Biochemist: Our target is CutA from a Microgenomates group bacterium, a member of a protein family linked to tolerance of metal ions. Its sequence is: MKTYPLTLTYITCKDESEAMRIGTELLRRRLCGCINIIPAMTSVYFWPPESDAIEEAHETVLIAKTIPERYPELEQTVLKIHSYDTPCVMAIPVSQVADKYYRWLMKEMEGSHETAG

Biochemist: The binder is a nanobody, numbered sequentially along the chain, and it starts as: QVQLVESGGGLVQAGGSLRLSCAASGRTSSIKVMGWFRQAPGKERDIVAAIRLSDDRTYYADSVKGRFTISRDNAKNTVYLQMNSLKPEDTAVYYCNAADRPHPARWSKGSWGQGTQVTVSS

Predicted starting complex, target first:
Amino acid sequence: MKTYPLTLTYITCKDESEAMRIGTELLRRRLCGCINIIPAMTSVYFWPPESDAIEEAHETVLIAKTIPERYPELEQTVLKIHSYDTPCVMAIPVSQVADKYYRWLMKEMEGSHETAG
Amino acid sequence: QVQLVESGGGLVQAGGSLRLSCAASGRTSSIKVMGWFRQAPGKERDIVAAIRLSDDRTYYADSVKGRFTISRDNAKNTVYLQMNSLKPEDTAVYYCNAADRPHPARWSKGSWGQGTQVTVSS
């Protein structure tokens, strides 16, 4: 069985504009090969802290498709440019992926032709 | 986009009181929650109190419950922290923050002010 090291990066953003801003910066730096933006997500949690009161917020999910060796720099970039002091950014390992899709993704992360030297 | 300025710190004897102010300016229409934090030397910045602006629902850290009161003046975009029965352990730089949602992990990275020093002598 051939395995491809692929990582989905799950990032929550305050809105679609932030998701696009962060996502396109990650693409420009070749830290991921593509992004998906899911504009309608309901975050459900307790607030105030340590209470039983349910709070909801509407947010946007940014998914960036990358590889394990790029994830550390991807995470640091998100931490620097995200509007939240404690942003949700996490890696989800992918066990299997279609071969042609993985090869396309890897090619996109190889960088610009000017930096190929 | 939101600038926060803390004031009202100082030196006070144990058992005394201080009132801190946090004035918000800039794009304040998106603010939904404001909070007070403190950082003692060599320690992490910790939440002290928070207030949700829609209904004034509040949160207090256990270490300050019953002694500190967060409040606000909507007309002036200002939040206050009334600190009573002060202890030497309350000595820290106090910061405020403003966020566009009342979520424990959604405080704004860009809204931290310079802080105001509170020193409580025994």

Biochemist: How does it sit on the target?

Structural biologist: Keep in mind that both the poses and the verdicts on binding here are computed; nobody has measured them. In the model, CDR3 does most of the work. R101 reaches the target's K14, A57, H58, E59 and Y84, and R106 forms a salt bridge with E59. P102, H103 and P104 lie along Y45 and W47, A105 meets T86, and W107 and K109 pair backbone to backbone with D85 and S83. From CDR2, R52 bridges to E55, while R57 and Y59 cover the W47-P48-P49 loop. V33 in CDR1 also rests on W47.

Biochemist: Start in CDR2. How does the A50P design stack up against the template on binding?

Structural biologist: Roughly level, by prediction. A50 only grazes the target's W47, whereas P50 rests against it, and the binder's Y59 also picks up the target's E50. My inference is that a little extra apolar contact at this edge adds nothing decisive. The template keeps A50.

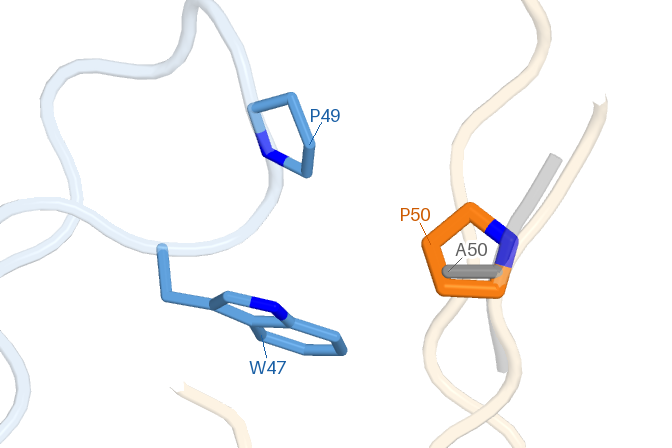
Close-up of A50P beside target residues W47 and P49, with the old side chain in gray, the new one in orange and the target in blue. Throughout, dashed lines are the polar contacts of just the one model drawn; the text goes by what most predictions agree on, which may be fewer bonds.

Biochemist: Next, three CDR3 replacements together: R101P+S108N+G110L. Do they favour or disfavour binding?

Structural biologist: They disfavour it, according to the prediction. R101 gives up its salt bridge with E59, its hydrogen bonds to Y84 and the backbone of H58, and its packing on K14 and A57; P101 has no steady target contact. S108 and G110 only skim the target near S83 to begin with, and P102 loses E55. Proline's uncharged side chain cannot replace arginine's polar contacts, which probably matters, but the trio doesn't isolate it. The template stays.

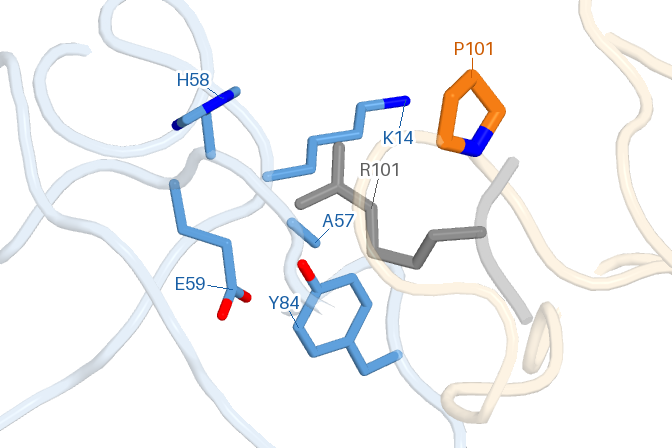
Close-up of R101P near target residues K14, A57, H58, E59 and Y84.

Biochemist: Does R57K+R106S+K109R leave binding unchanged?

Structural biologist: Yes, it is predicted to be unchanged. K57 still covers W47 and P48. S106 loses the salt bridge with E59 but stays against Y84. R109 keeps its side-chain hydrogen bonds to the backbone of K80 and H82, drops the one to L79, packs on I81 and still pairs with S83 through the backbone. Positions 57 and 109 keep their positive charge, which may be why so much survives. None of the three is carried forward.

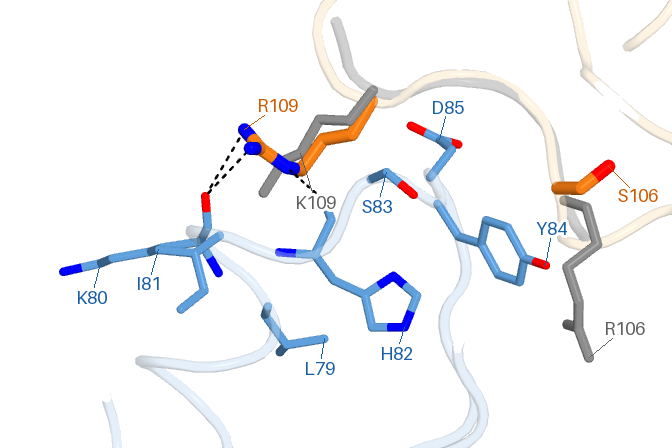
Close-up of K109R and R106S near target residues L79 to D85.

Biochemist: How does binding shift, if at all, with K32Y+L53W+R106A?

Structural biologist: It is expected to shift sharply downward. The model settles on no trustworthy pose for this design, so there are no new contacts to compare. In the template, K32 and L53 have no steady target contact, while R106 bridges to E59 and packs on Y84. That doesn't tell us which replacement does the damage, and the template stands.

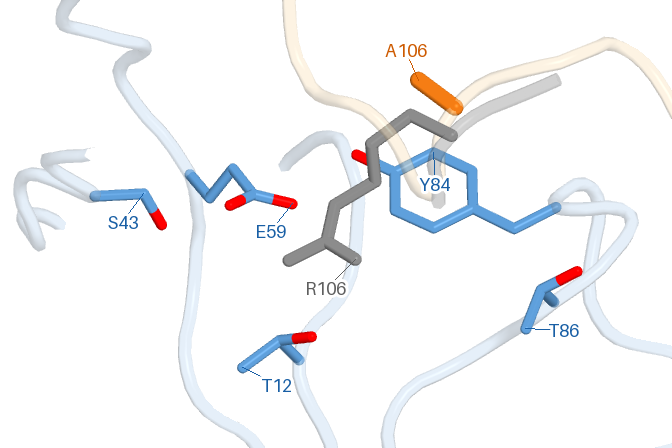
Close-up of R106A near target residues T12, S43, E59, Y84 and T86.

Biochemist: Take A105L by itself. Does it improve binding over the template?

Structural biologist: Yes, the prediction is that binding improves. Both side chains pack on the target's T86, so the list of contacts hardly changes. Leucine is larger and just as apolar, so it may simply bury more surface there. L105 is carried forward into the template.

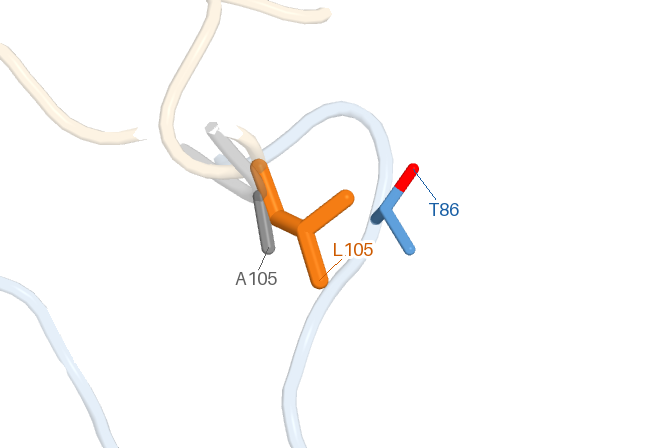
Close-up of A105L beside target residue T86.

Biochemist: With L105 in place, how does R101K+P102T+R106F stack up?

Structural biologist: Behind the template, in the prediction. K101 keeps only the hydrogen bond to the backbone of H58, losing E59, Y84 and K14. T102 bonds to Y45 through its side chain and to W47 through its backbone, but leaves E55. F106 lies against E59 and Y84 without the salt bridge. H103 gains a backbone hydrogen bond to Y45, while V33 and P104 both lose W47. The lost charge pairing with E59 is a plausible cost, though the three changes can't be separated. All are dropped.

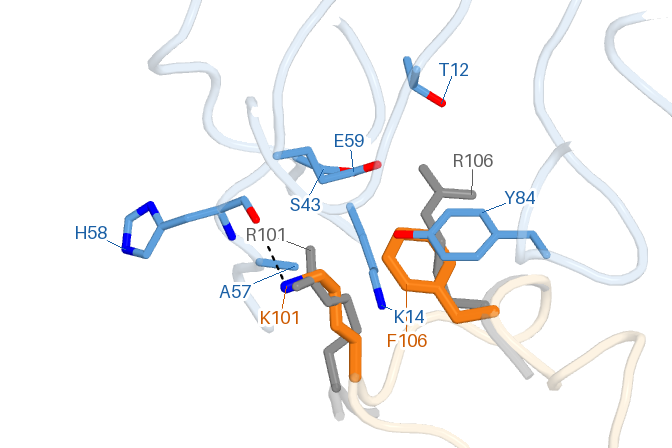
Close-up of R101K and R106F near target residues T12, K14, S43, A57, H58, E59 and Y84.

Biochemist: Back to position 105. Does L105Q favour or disfavour binding?

Structural biologist: It disfavours binding strongly, by prediction. That is despite new contacts: Q105 touches Y84 and T86 and pairs with D85 and T86 through the backbone, R57 bridges to the target's D52, H103 bonds to E59, and W107 reaches W47. Against that, R101 loses H58, E59 and Y84. A polar side chain probably suits this spot less well than an apolar one. L105 remains.

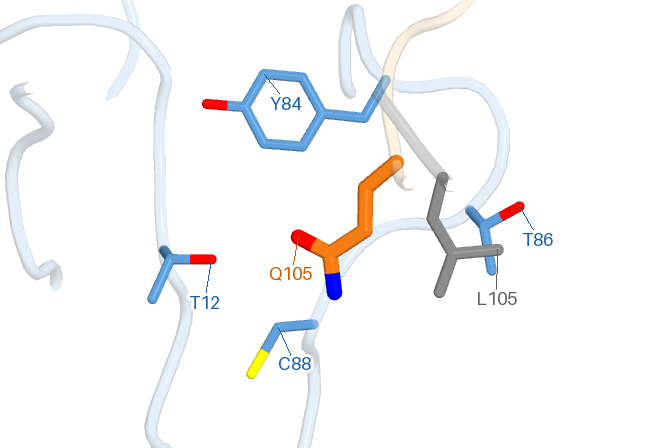
Close-up of L105Q near target residues T12, Y84, T86 and C88.

Biochemist: Does R101Y, on its own, leave binding unchanged?

Structural biologist: No, binding is predicted to fall a long way. Y101 packs on A57, but the arginine's contacts with K14, H58, E59 and Y84 all go, and R106 loses its own salt bridge with E59. Tyrosine has no positive charge to offer that glutamate, which is a likely part of the cost. R101 stays in the template.

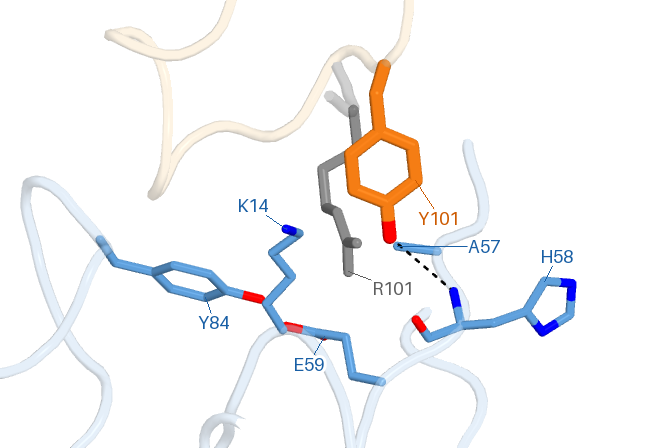
Close-up of R101Y near target residues K14, A57, H58, E59 and Y84.

Biochemist: I51F is a bulkier apolar replacement in CDR2. Which way does binding shift, if it does?

Structural biologist: Downward, the model predicts. I51 only brushes W47, F51 has no steady target contact, and P104 also loses W47. The larger ring may disturb its surroundings, but the contacts explain this only in part. I51 is kept.

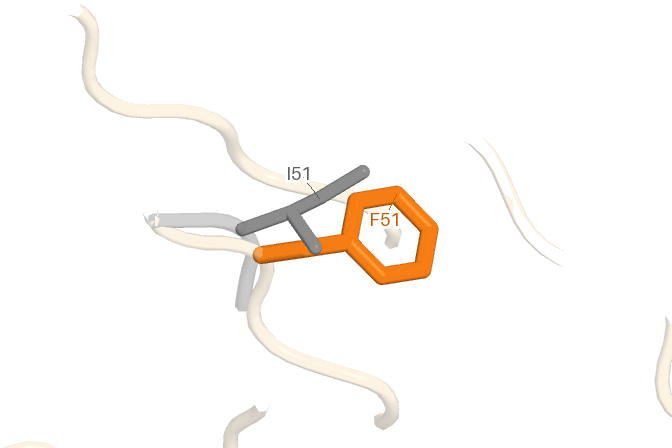
Close-up of I51F, with no target residue close enough to be drawn.

Biochemist: And P102A: is binding improved over the template?

Structural biologist: No, it is predicted to be on a par. A102 keeps the backbone hydrogen bond to Y45 and the packing on W47 and E55. A small apolar side chain appears to be enough here. The template retains P102.

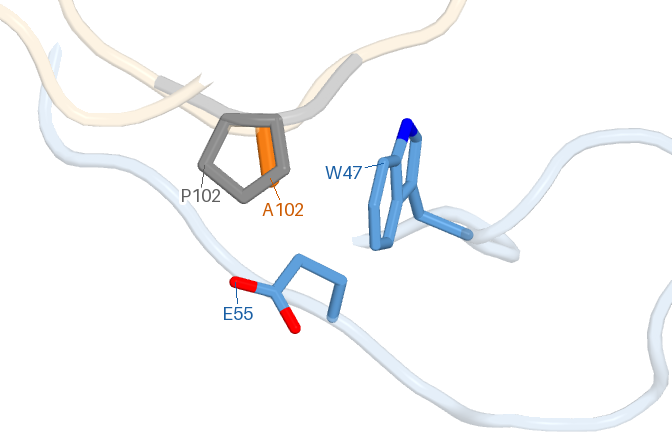
Close-up of P102A beside target residues W47 and E55.

Biochemist: Now Y59G+R106A+K109Q. How does that design compare with the template?

Structural biologist: Ahead of it, by prediction. G59 merely grazes P48 and P49, where Y59 packs on them. A106 gives up the salt bridge with E59 but still touches Y84. Q109 bonds to the backbone of L79 and H82, lets go of K80 and keeps its backbone pairing with S83. Elsewhere, I47 and A50 now pack on P49 and D62 on E50, while R101 loses E59 and Y84, and P104 loses W47. Glycine, having no side chain, may make room for the new contacts at P49, but the gain belongs to the trio. All three join L105 in the template.

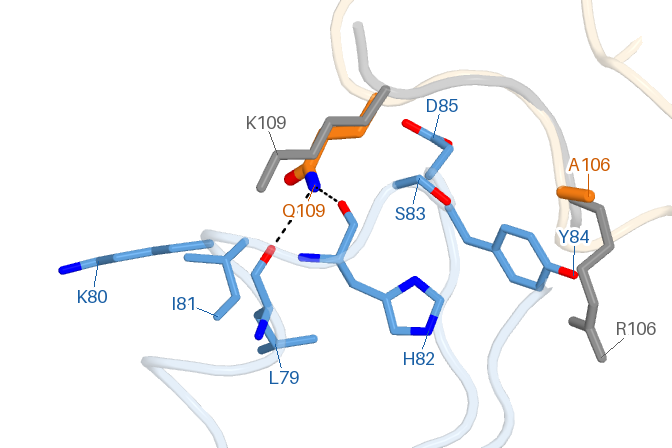
Close-up of K109Q and R106A near target residues L79 to D85.

Biochemist: From that template, does R101N+L105A+A106G favour or disfavour binding?

Structural biologist: It is predicted to disfavour binding strongly, and no reliable pose emerges. In the template, R101 bonds to the backbone of K14 and H58 and packs on K14, L105 packs on T86 and pairs with its backbone, and A106 touches Y84. All three replacements are smaller, so lost contact surface is a reasonable guess, with no way to divide the blame. None is kept.

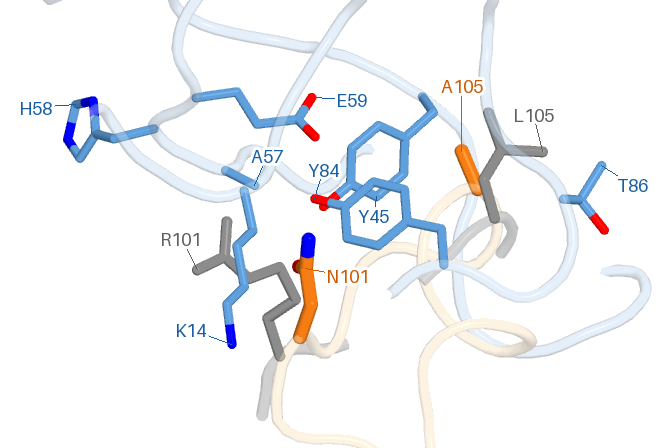
Close-up of R101N and L105A, laid onto the earlier design's pose, near target residues K14, Y45, A57, H58, E59, Y84 and T86.

Biochemist: Does D100Y leave binding unchanged?

Structural biologist: No, binding is predicted to go down. D100 forms a salt bridge with the target's K14. Y100 instead bonds to K14's backbone and packs on K14 and Y84. The additional packing apparently doesn't make up for the lost charge pair. D100 stays.

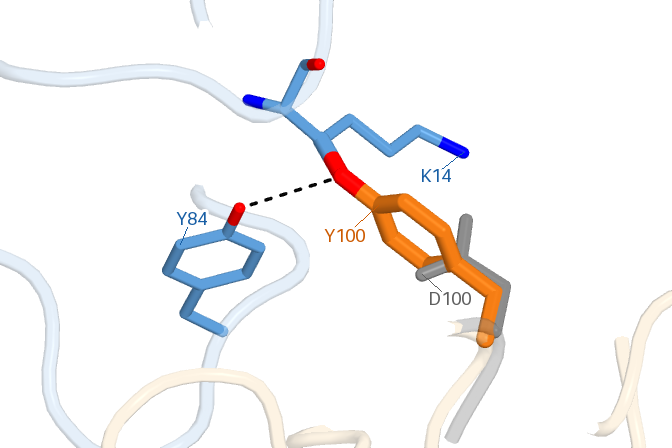
Close-up of D100Y beside target residues K14 and Y84.

Biochemist: V33L+L105I+A106L swaps apolar residues for apolar residues. How does binding shift, if at all?

Structural biologist: Far downward, in the prediction, again without a pose to rely on. The template has V33 on W47, L105 on T86 and A106 on Y84. Since apolar character is kept throughout, size or shape may be at fault, but the contacts can't show which position matters. The template is unchanged.

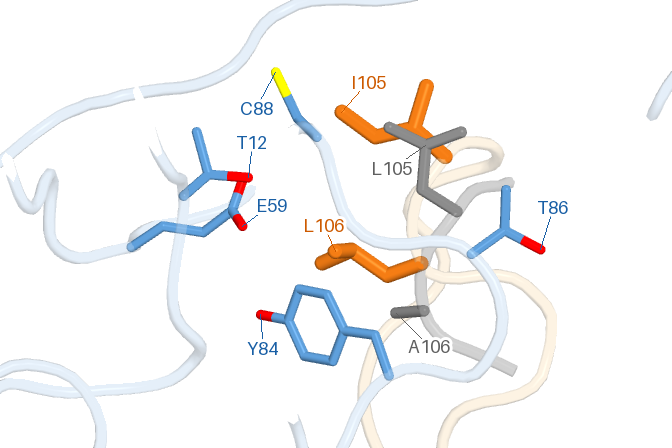
Close-up of L105I and A106L near target residues T12, E59, Y84, T86 and C88.

Biochemist: R57K appeared earlier within a group. Alone, does it improve binding?

Structural biologist: No, the model puts it on a par with the template. R57 packs on P48, and K57 packs on both W47 and P48. The positive charge is the same, so a near-neutral swap is unsurprising. R57 is retained.

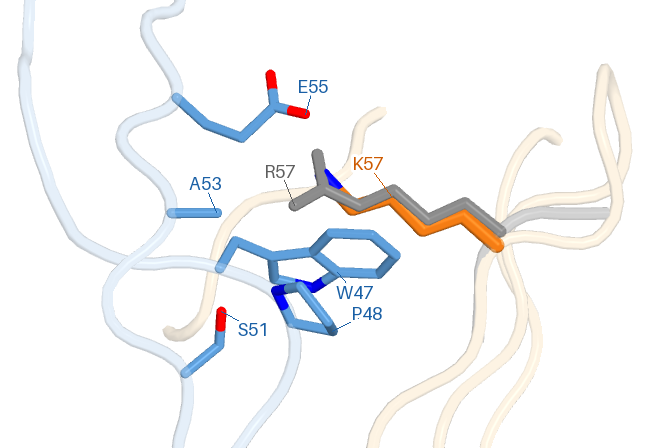
Close-up of R57K near target residues W47, P48, S51, A53 and E55.

Biochemist: How does W107Y stack up against the template?

Structural biologist: Far behind it, by prediction. Yet the recorded contact is identical: residue 107 pairs with D85 backbone to backbone either way. The contacts therefore don't explain the drop; tyrosine's smaller aromatic side chain may fill the space less well. W107 stays.

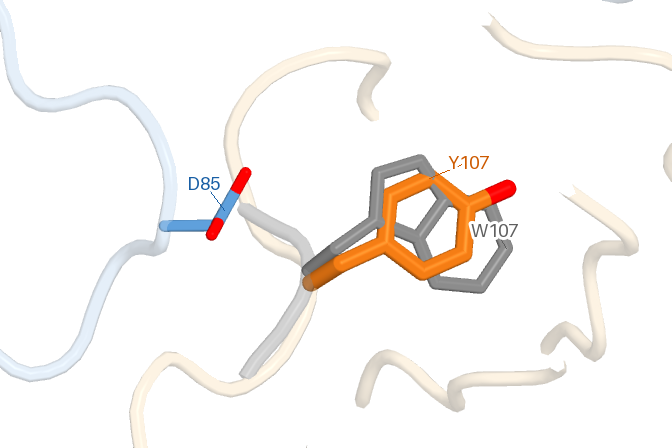
Close-up of W107Y beside target residue D85.

Biochemist: G59Y+R101N+Q109K restores the starting residues at 59 and 109 and changes R101. Is binding favoured?

Structural biologist: No, it is strongly disfavoured in the prediction, and the pose is not dependable. The template's R101 holds K14 and H58, Q109 holds L79, H82 and S83, and G59 barely meets P48 and P49. Losing arginine's charge could contribute, but the three changes are tangled together. The template keeps G59, R101 and Q109.

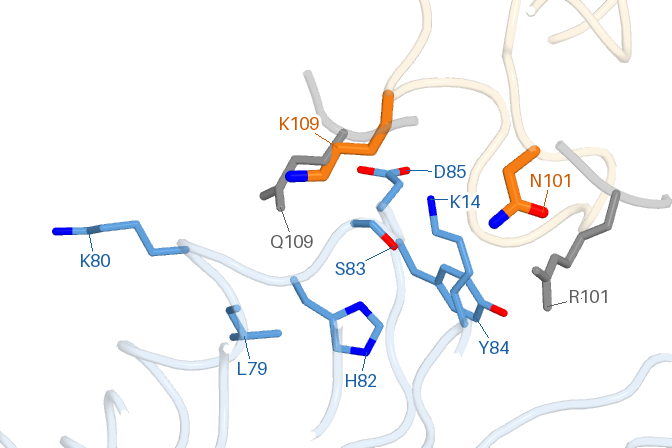
Close-up of Q109K and R101N near target residues K14, L79, K80, H82, S83, Y84 and D85.

Biochemist: Then R101P alone, in this template. Does it leave binding unchanged?

Structural biologist: No, a large drop is predicted. P101 packs on A57 but loses the hydrogen bonds to the backbone of K14 and H58, along with the packing on K14. Proline's side chain cannot form those hydrogen bonds, a likely reason for the fall. R101 stays.

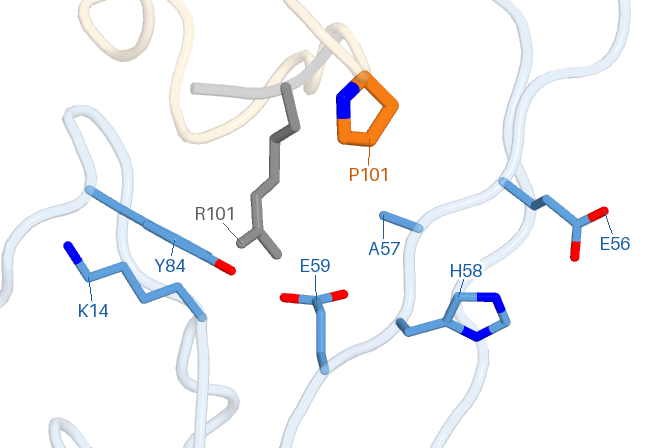
Close-up of R101P near target residues K14, E56, A57, H58, E59 and Y84.

Biochemist: So which design finishes as the overall best?

Structural biologist: The one carrying Y59G+A105L+R106A+K109Q, predicted to bind far better than the starting design. Its sequence is: QVQLVESGGGLVQAGGSLRLSCAASGRTSSIKVMGWFRQAPGKERDIVAAIRLSDDRTGYADSVKGRFTISRDNAKNTVYLQMNSLKPEDTAVYYCNAADRPHPLAWSQGSWGQGTQVTVSS

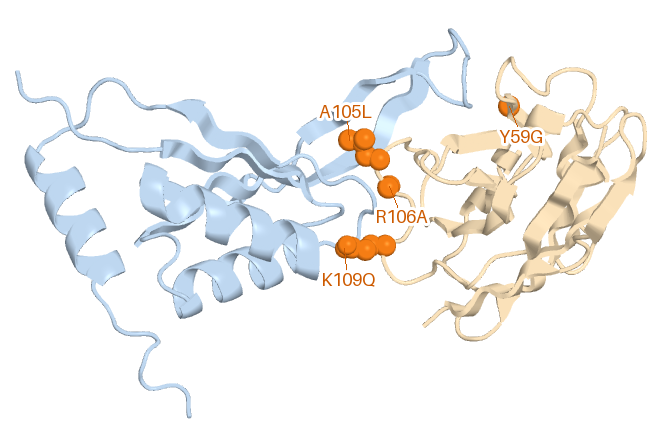
The whole final complex, with the target in pale blue, the binder in pale orange and the side chains that differ from the start as orange spheres.

Biochemist: What, then, does this target want from a binder?

Structural biologist: The predictions favor a CDR3 anchored by arginine at 101, reaching the K14 and H58 region. Tyrosine or proline there costs a great deal by itself, and the groups containing lysine or asparagine also fall. Position 100 wants an acid to pair with K14. Position 105 wants leucine against T86: alanine is weaker and glutamine much weaker, while isoleucine is tested only within a failing group. Tryptophan at 107 should stay, even though its contacts don't say why.

Biochemist: And where is there freedom?

Structural biologist: Position 102 accepts proline or alanine beside W47 and E55, 57 accepts arginine or lysine near P48, and 50 accepts alanine or proline. Isoleucine at 51 is better left alone than enlarged to phenylalanine. Glycine at 59, alanine at 106 and glutamine at 109 are favored as a set, with their separate shares unknown. The salt bridge from 106 to E59 looks dispensable in that setting. V33 on W47 is never tested alone, and R52, which pairs with E55, is never varied, so keeping both is simply prudent. Above all, avoid trading away R101, D100 or L105 for side chains that merely add contacts elsewhere.